# Designing a minibinder against a Bacteroidota toxin-antitoxin protein

The target is the cytotoxic translational repressor of a toxin-antitoxin stability system from Bacteroidota, or possibly one domain of it.

Target sequence: MSFEVVITPVFKKLFKKLTKKYPSLKNELEVLIEKLSEEPDFGIPLGQNLYKIRISISSKNRGKSGGARVISFMLRREEEVYLVYIYDKSELDNLTKDEINSIIIELGLK

Starting binder sequence: SMKELIKKLKEAMKKNNAEEAAIILKKLFADFGENNFELLKIFIEIIKNNPEIRKKYKELLKQ

Predicted complex (target, then binder):
């Protein structure tokens, strides 16, 4: 039984920007989409059916923690996973990090 | 403007016009959703709680 993976316009816009800088993300997203279709709760649960998923960026080299992060929203009953946000952890400015952390806290970690 | 789209979204939802609501939701999230996490929260709530809007939204993404 496979879930439908829905790519949101915001995710697509952010992903396009990142793949210009890190072309290897294209293949990594393809692998992730296949993974999510079979394992829709893959990643670190944030609560409220949100998950944080780590993707390596091979061109950044050195260390697993230096890659990109994907935020997914999973609807188990509907068999759907929405890809709603993507960011490069090392390039996120302090304001954007605070905003992302705020949504994670409000929706998941409270 | 974002305010105008939010007003139109609320009106479409009151009328149970799922297609109009989905069109407005798609435009609102696409135009203003980057770095606006209140809109992301609103998007998630609407998609989660409104099956007809969710159906139309997915149809719009496939076009």
């Amino acid at each position: 039984m496979s879930f439908e993976v829905v790519i949101t316009p915001v995710f697509k816009k952010l992903f396009k920007k990142l793949t210009k800088k890190y072309p290897s993300l294209k293949n990594e997203l393809e692998v992730l989409i296949e993974k999510l279709s079979e394992e829709p709760d893959f990643g670190i649960p944030l609560g409220q059916n949100l998950y944080k998923i780590r993707i390596s960026i091979s061109s950044k080299n050195r260390g697993k923690s230096g890659g990109a992060r994907v935020i997914s929203f999973m609807l188990r009953r509907e068999e759907e996973v929405y890809l709603v946000y993507i960011y490069d952890k090392s390039e996120l400015d302090n304001l954007t990090k605070d905003e992302i952390n705020s949504i994670i806290i409000e929706l998941g970690l409270k | 403007s974002m305010k105008e789209l939010i007003k139109k979204l609320k009106e479409a939802m009151k009328k149970n016009n799922a297609e109009e609501a989905a069109i407005i939701l798609k435009k609102l999230f696409a135009d203003f959703g980057e770095n606006n996490f209140e809109l992301l929260k609103i998007f998630i709530e609407i998609i989660k709680n409104n099956p007809e809007i969710r159906k139309k939204y997915k149809e719009l993404l496939k076009q």

All structures and binding effects here are computed estimates that only experiments could confirm.

## 1. F37->V, F43->R, I44->L

These mutations all lie in binder helix 3, where F37 packs against target Y85, E99 and I103, F43 against target T8, and I44 against target F73.

The result is a predicted loss relative to the starting design, which remains the parent. The candidate has no reliable placement on the target. Removing two aromatic rings may cost too much packing, but the mutations cannot be judged separately.

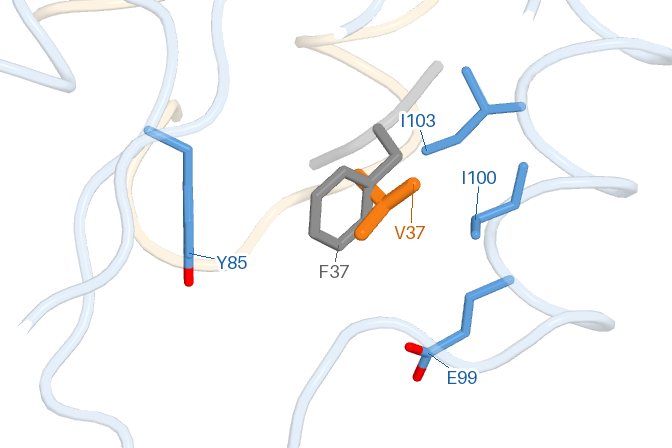
F37->V beside target Y85, E99, I100 and I103, with the old side chain gray, the new one orange and target residues blue. The close-ups each come from a single predicted structure, whose polar contacts are dashed; some don't hold up in repeat predictions, and the text doesn't count them.

## 2. E38->R

Binder E38, in helix 3, sits close to another negative charge, target E106.

Reversing the charge brings a predicted gain, and this candidate becomes the parent. R38 makes no lasting contact, so the likely benefit is relief from repulsion. Nearby, the hydrogen bond to target Y85 passes from binder N35 to the backbone of binder E34.

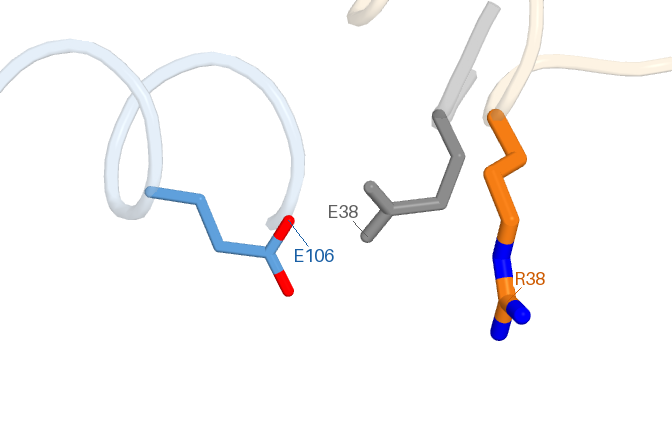
E38->R with target E106.

## 3. F43->M

In the parent, the helix 3 ring of F43 rests on target T8 and V84.

A large predicted loss follows, so the mutation is dropped. No dependable binding arrangement emerges. Methionine is hydrophobic too, which suggests that the site also needs phenylalanine's flat, rigid shape.

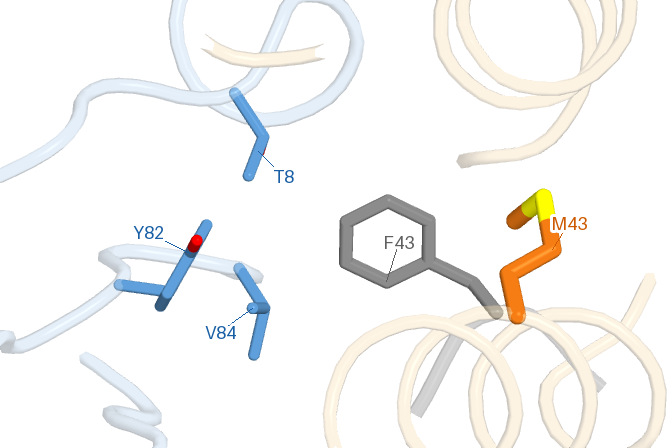
F43->M near target T8, Y82 and V84.

## 4. F29->K, F37->L, L40->R

Binder F29, in helix 2, touches target V10. In helix 3, F37 covers target Y85, E99, I100 and I103, while L40 meets target V84.

The parent stays, as this combination gives a large predicted loss. Its position on the target is uncertain. Placing charges against two valines plausibly hurts, since nonpolar neighbors cannot replace the water a charge gives up.

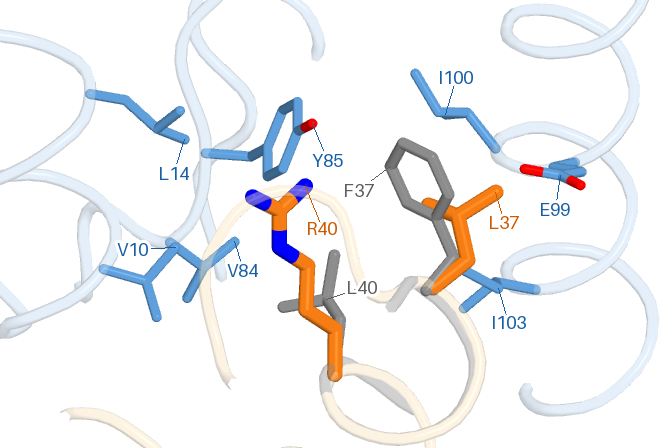
L40->R and F37->L, overlaid on the parent's pose, with target V84, Y85 and I103 among the residues drawn.

## 5. F29->L, A30->G, F43->Y, I47->A

In binder helix 2, F29 contacts target V10 and A30 grazes target P9 and K13. In helix 3, F43 lies on target T8 and V84, and I47 on target Y82.

The predicted loss is large, and nothing is kept. Without a trustworthy complex, the cause is open: tyrosine adds a hydroxyl to a sensitive position, alanine removes packing, and glycine can loosen a helix.

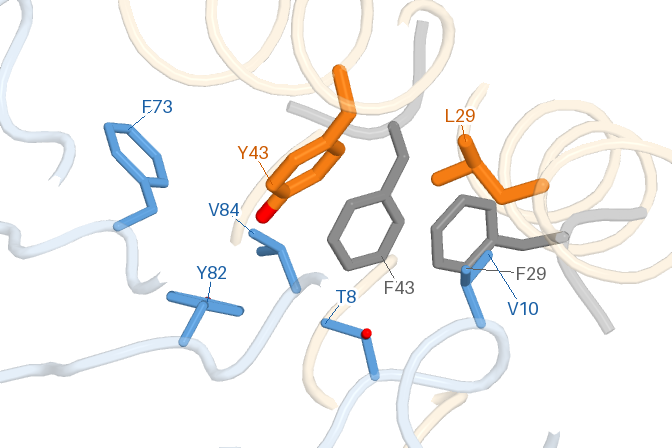
F43->Y and F29->L with target T8, V10, F73, Y82 and V84.

## 6. F37->K

This mutation replaces the binder ring lying across target Y85, E99, I100 and I103.

It produces a predicted loss and is set aside. Lysine might in principle pair with target E99, but the candidate finds no convincing fit. The patch probably values a broad nonpolar face more than a complementary charge.

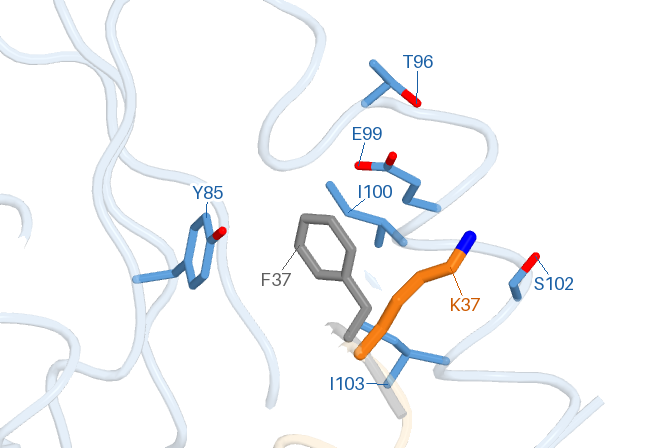
F37->K facing target Y85, E99, I100 and I103.

## 7. L40->V, I47->R, K62->H

Binder L40 and I47 pack on target V84 and Y82, respectively. K62, in helix 4, only brushes target E4.

Together the mutations cause a large predicted loss, leaving the parent in place. The docking is too uncertain to read. Shortening one hydrophobic side chain and charging another could weaken helix 3's hold on the target's strands.

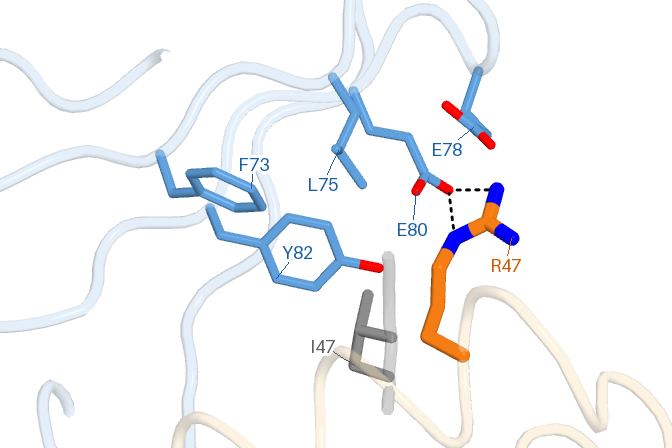
I47->R with target F73, L75, E78, E80 and Y82.

## 8. F43->S

Serine takes the place of the binder ring that contacts target T8 and V84.

This candidate is discarded with a large predicted loss and no well-defined complex. A small polar side chain presumably leaves the ring's space unfilled. As with methionine, the binder's own core could suffer too.

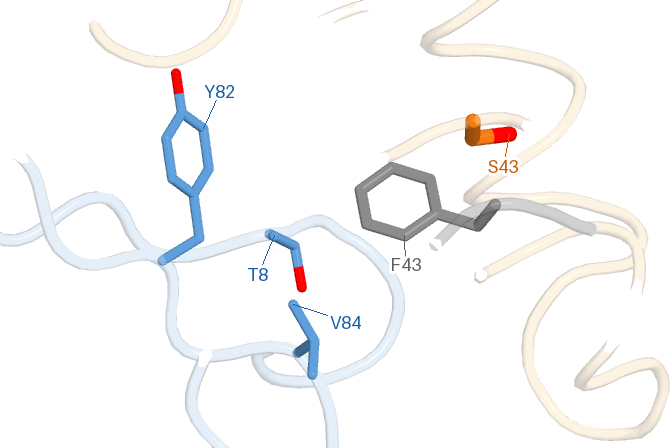
F43->S beside target T8, Y82 and V84.

## 9. F37->H, K48->G, R54->N, L61->M

Binder F37 covers the target patch around Y85 and I103, and K48 packs on target F73 and hydrogen-bonds to target Q48. In helix 4, R54 lies against target L75, E78 and Y82 and forms salt bridges with target E78 and E80. Binder L61 touches target P9.

A predicted loss leaves the parent unchanged. The new contacts cannot be established, though asparagine lacks the charge for those salt bridges and glycine has no side chain to pack.

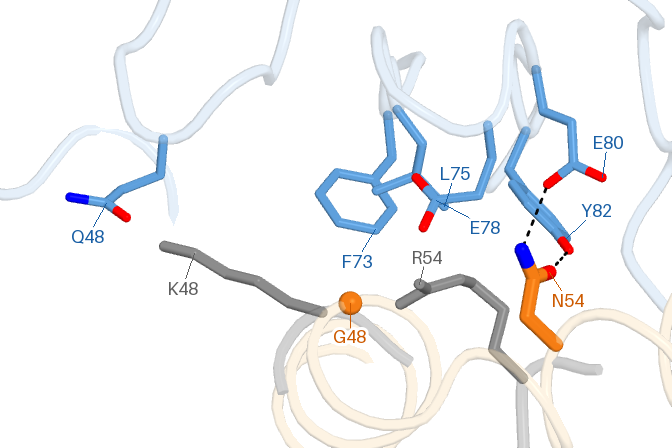
R54->N and K48->G with target Q48, F73, L75, E78, E80 and Y82.

## 10. E34->G, F37->K, R54->K

Binder loop residue E34 packs on target L14, pairs with target K17 and bonds through its backbone to target Y85. Binder F37 also meets target Y85, while R54 pairs with target E78 and E80.

Here the predicted loss is large, and the parent stands. No credible pose is found. The setback exceeds that of F37->K alone, suggesting an added cost from losing the glutamate, the arginine's broad charged tip, or both.

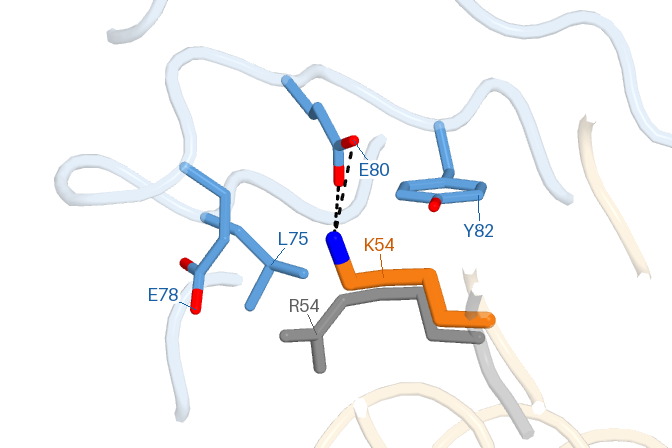
R54->K near target L75, E78, E80 and Y82.

## 11. F29->H, I44->L, Y57->W

Binder F29 contacts target V10, I44 contacts target F73 and L107, and Y57, in helix 4, only skims target T8 and P9.

A large predicted gain makes this candidate the parent. H29 now spans target T8, P9 and V10, L44 adds target V84, and W57 settles against target T8, P9 and Y82. Binder K48 picks up target L75 and a hydrogen bond to target N49, while the binder loses contacts from F37 to target E99, L40 to target V84 and R54 to target L75.

The larger tryptophan ring and differently branched leucine probably fill the interface better, although no single mutation can take the credit.

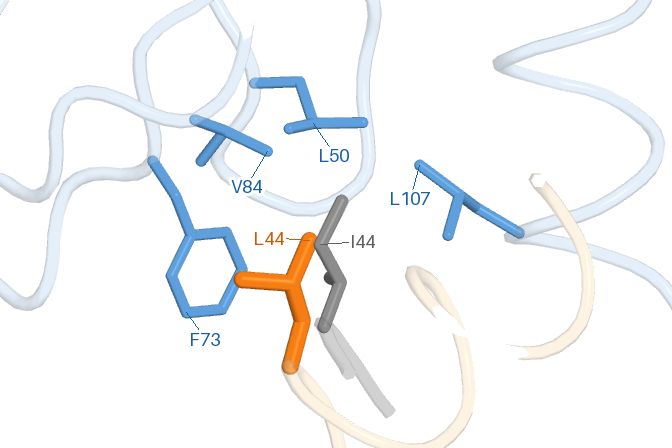
I44->L among target L50, F73, V84 and L107.

## 12. K41->I

Binder K41, in helix 3, lies along target E106 and L107.

The swap yields a large predicted loss and is not carried forward. I41 loses those contacts and merely grazes target L109. Lysine's long, flexible chain and positive tip seem better suited to this partly acidic spot than a short, branched side chain.

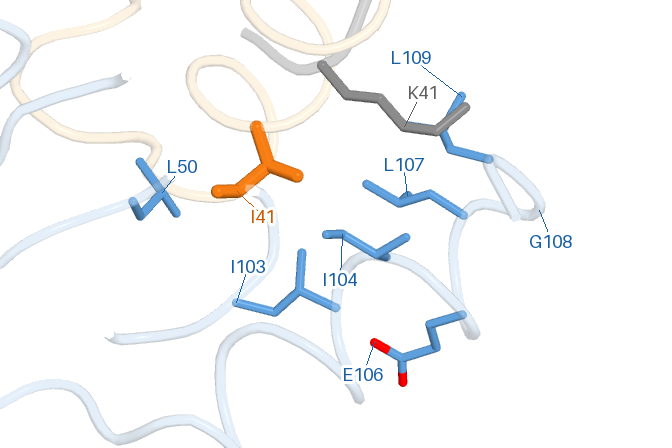
K41->I with nearby target residues including E106, L107 and L109.

## 13. K48->G, W57->T, K58->M, L61->Y

Binder K48 contacts target N49, F73 and L75, and W57 packs on target T8, P9 and Y82. Further along helix 4, K58 forms salt bridges with target E4 and E80, and L61 meets target P9.

With a large predicted loss, the candidate does not replace the parent. Its binding mode is unresolved. Giving up both packing and charge pairing is a plausible explanation.

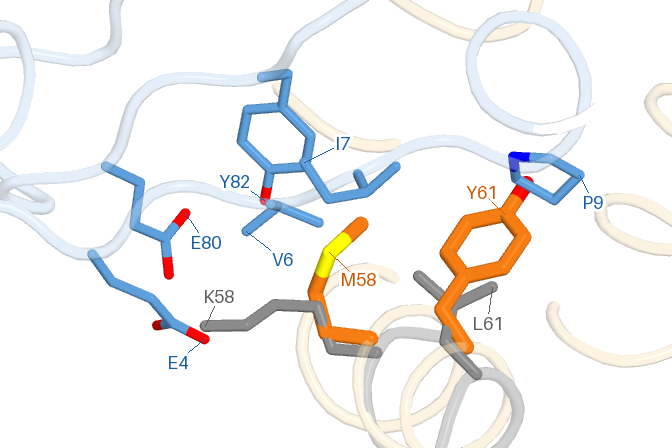
K58->M and L61->Y, superimposed on the parent's pose, with target E4, V6, I7, P9, E80 and Y82.

## 14. N16->G, H29->L, A30->E, L40->I

Binder N16 sits in a loop with no persistent target contact. H29 touches target T8, P9 and V10, A30 lightly meets target P9, and L40 now rests on target Y85.

This set earns a predicted gain and becomes the parent. L29 retains target P9 and V10, E30 packs on target P9, and I40 reaches target L107 as well as Y85. G16 still makes no steady contact, and binder K48 loses its bond to target N49. Better nonpolar packing may explain the gain, but the contributions are not separable.

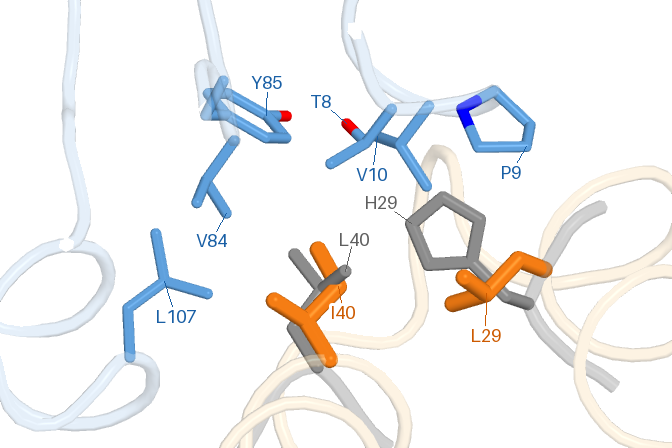
L40->I and H29->L with target T8, P9, V10, V84, Y85 and L107.

## 15. F37->L, R38->Y, I40->V, L44->P

All of these lie in binder helix 3. F37 packs on target Y85 and I103, R38 now forms a salt bridge with target E106, I40 contacts target Y85 and L107, and L44 contacts target F73 and V84.

The outcome is a large predicted loss, so the parent is retained. L37 keeps its partners, but Y38 has no stable contact, V40 loses target L107, and P44 loses target V84. Binder F43 gains target Y82 and V84, evidently without compensating. Proline may also distort the helix.

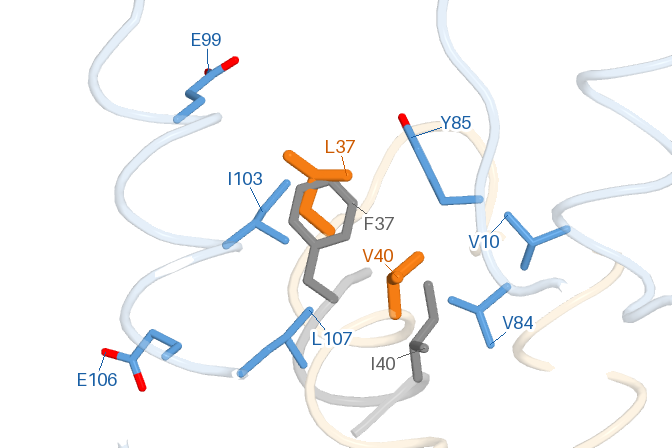
F37->L and I40->V with target residues including Y85, I103 and L107.

## 16. L60->V

Binder L60, in helix 4, has no sustained contact with the target.

Predicted binding is essentially unchanged, and the parent keeps its leucine. V60 also stays clear of the target, which likely explains the indifference.

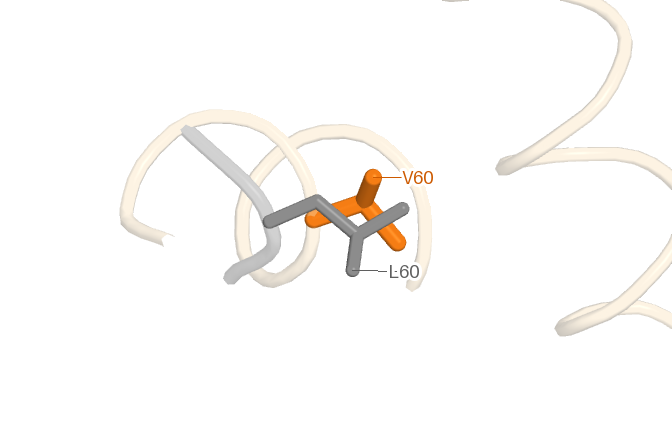
L60->V, with no target residue near enough to draw.

## 17. K8->A

Binder K8, in helix 1, makes no regular contact with the target.

There is no appreciable predicted change, so the mutation is not adopted. A8 is likewise off the interface, and alanine generally sits comfortably in a helix.

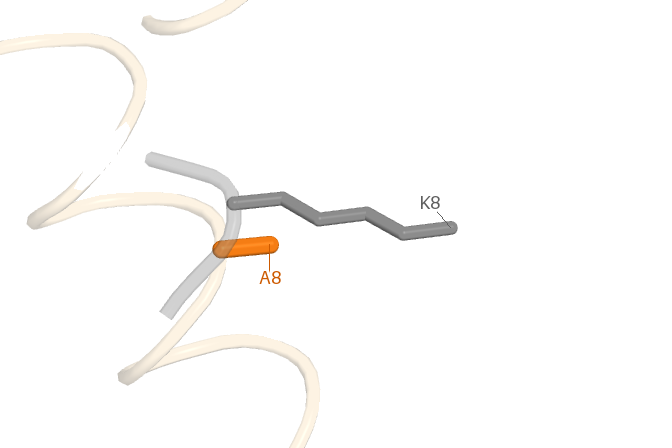
K8->A, too far from the target for any of its residues to appear.

## What the predictions favor

The best design is candidate 14, with a large predicted gain over the start and a confidently modelled interface. Relative to the starting binder, it carries N16->G, F29->L, A30->E, E38->R, L40->I, I44->L and Y57->W.

Final binder sequence: SMKELIKKLKEAMKKGNAEEAAIILKKLLEDFGENNFRLIKIFLEIIKNNPEIRKKWKELLKQ

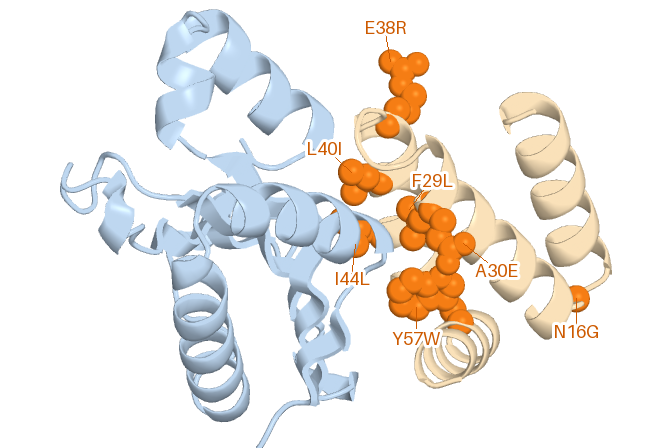
The final complex, with the target pale blue, the binder pale orange and side chains that differ from the start as orange spheres.

The predictions favor a hydrophobic face on binder helix 3: F37 on target Y85 and I103, I40 on target Y85 and L107, F43 on target T8, L44 on target F73 and V84, and I47 on target Y82. Single mutations support the two phenylalanines most directly. Binder L29, E30, W57 and L61 gather around target P9, and K48 lays its chain on target F73 and L75, though the evidence for these comes from combined mutations.

Around this packing, the models favor complementary charges: binder R38 with target E106, R54 with target E78 and E80, K58 with target E4 and E80, and E34 with target K13 and K17. Lysine is also preferred to isoleucine at binder position 41, although it has no steady contact in the final model.

The predictions argue against an acidic side chain facing target E106, lysine at binder position 37 and any tested replacement of binder F43. Less directly, they discourage shrinking or charging the other hydrophobic contacts, or putting glycine or proline in helix 3.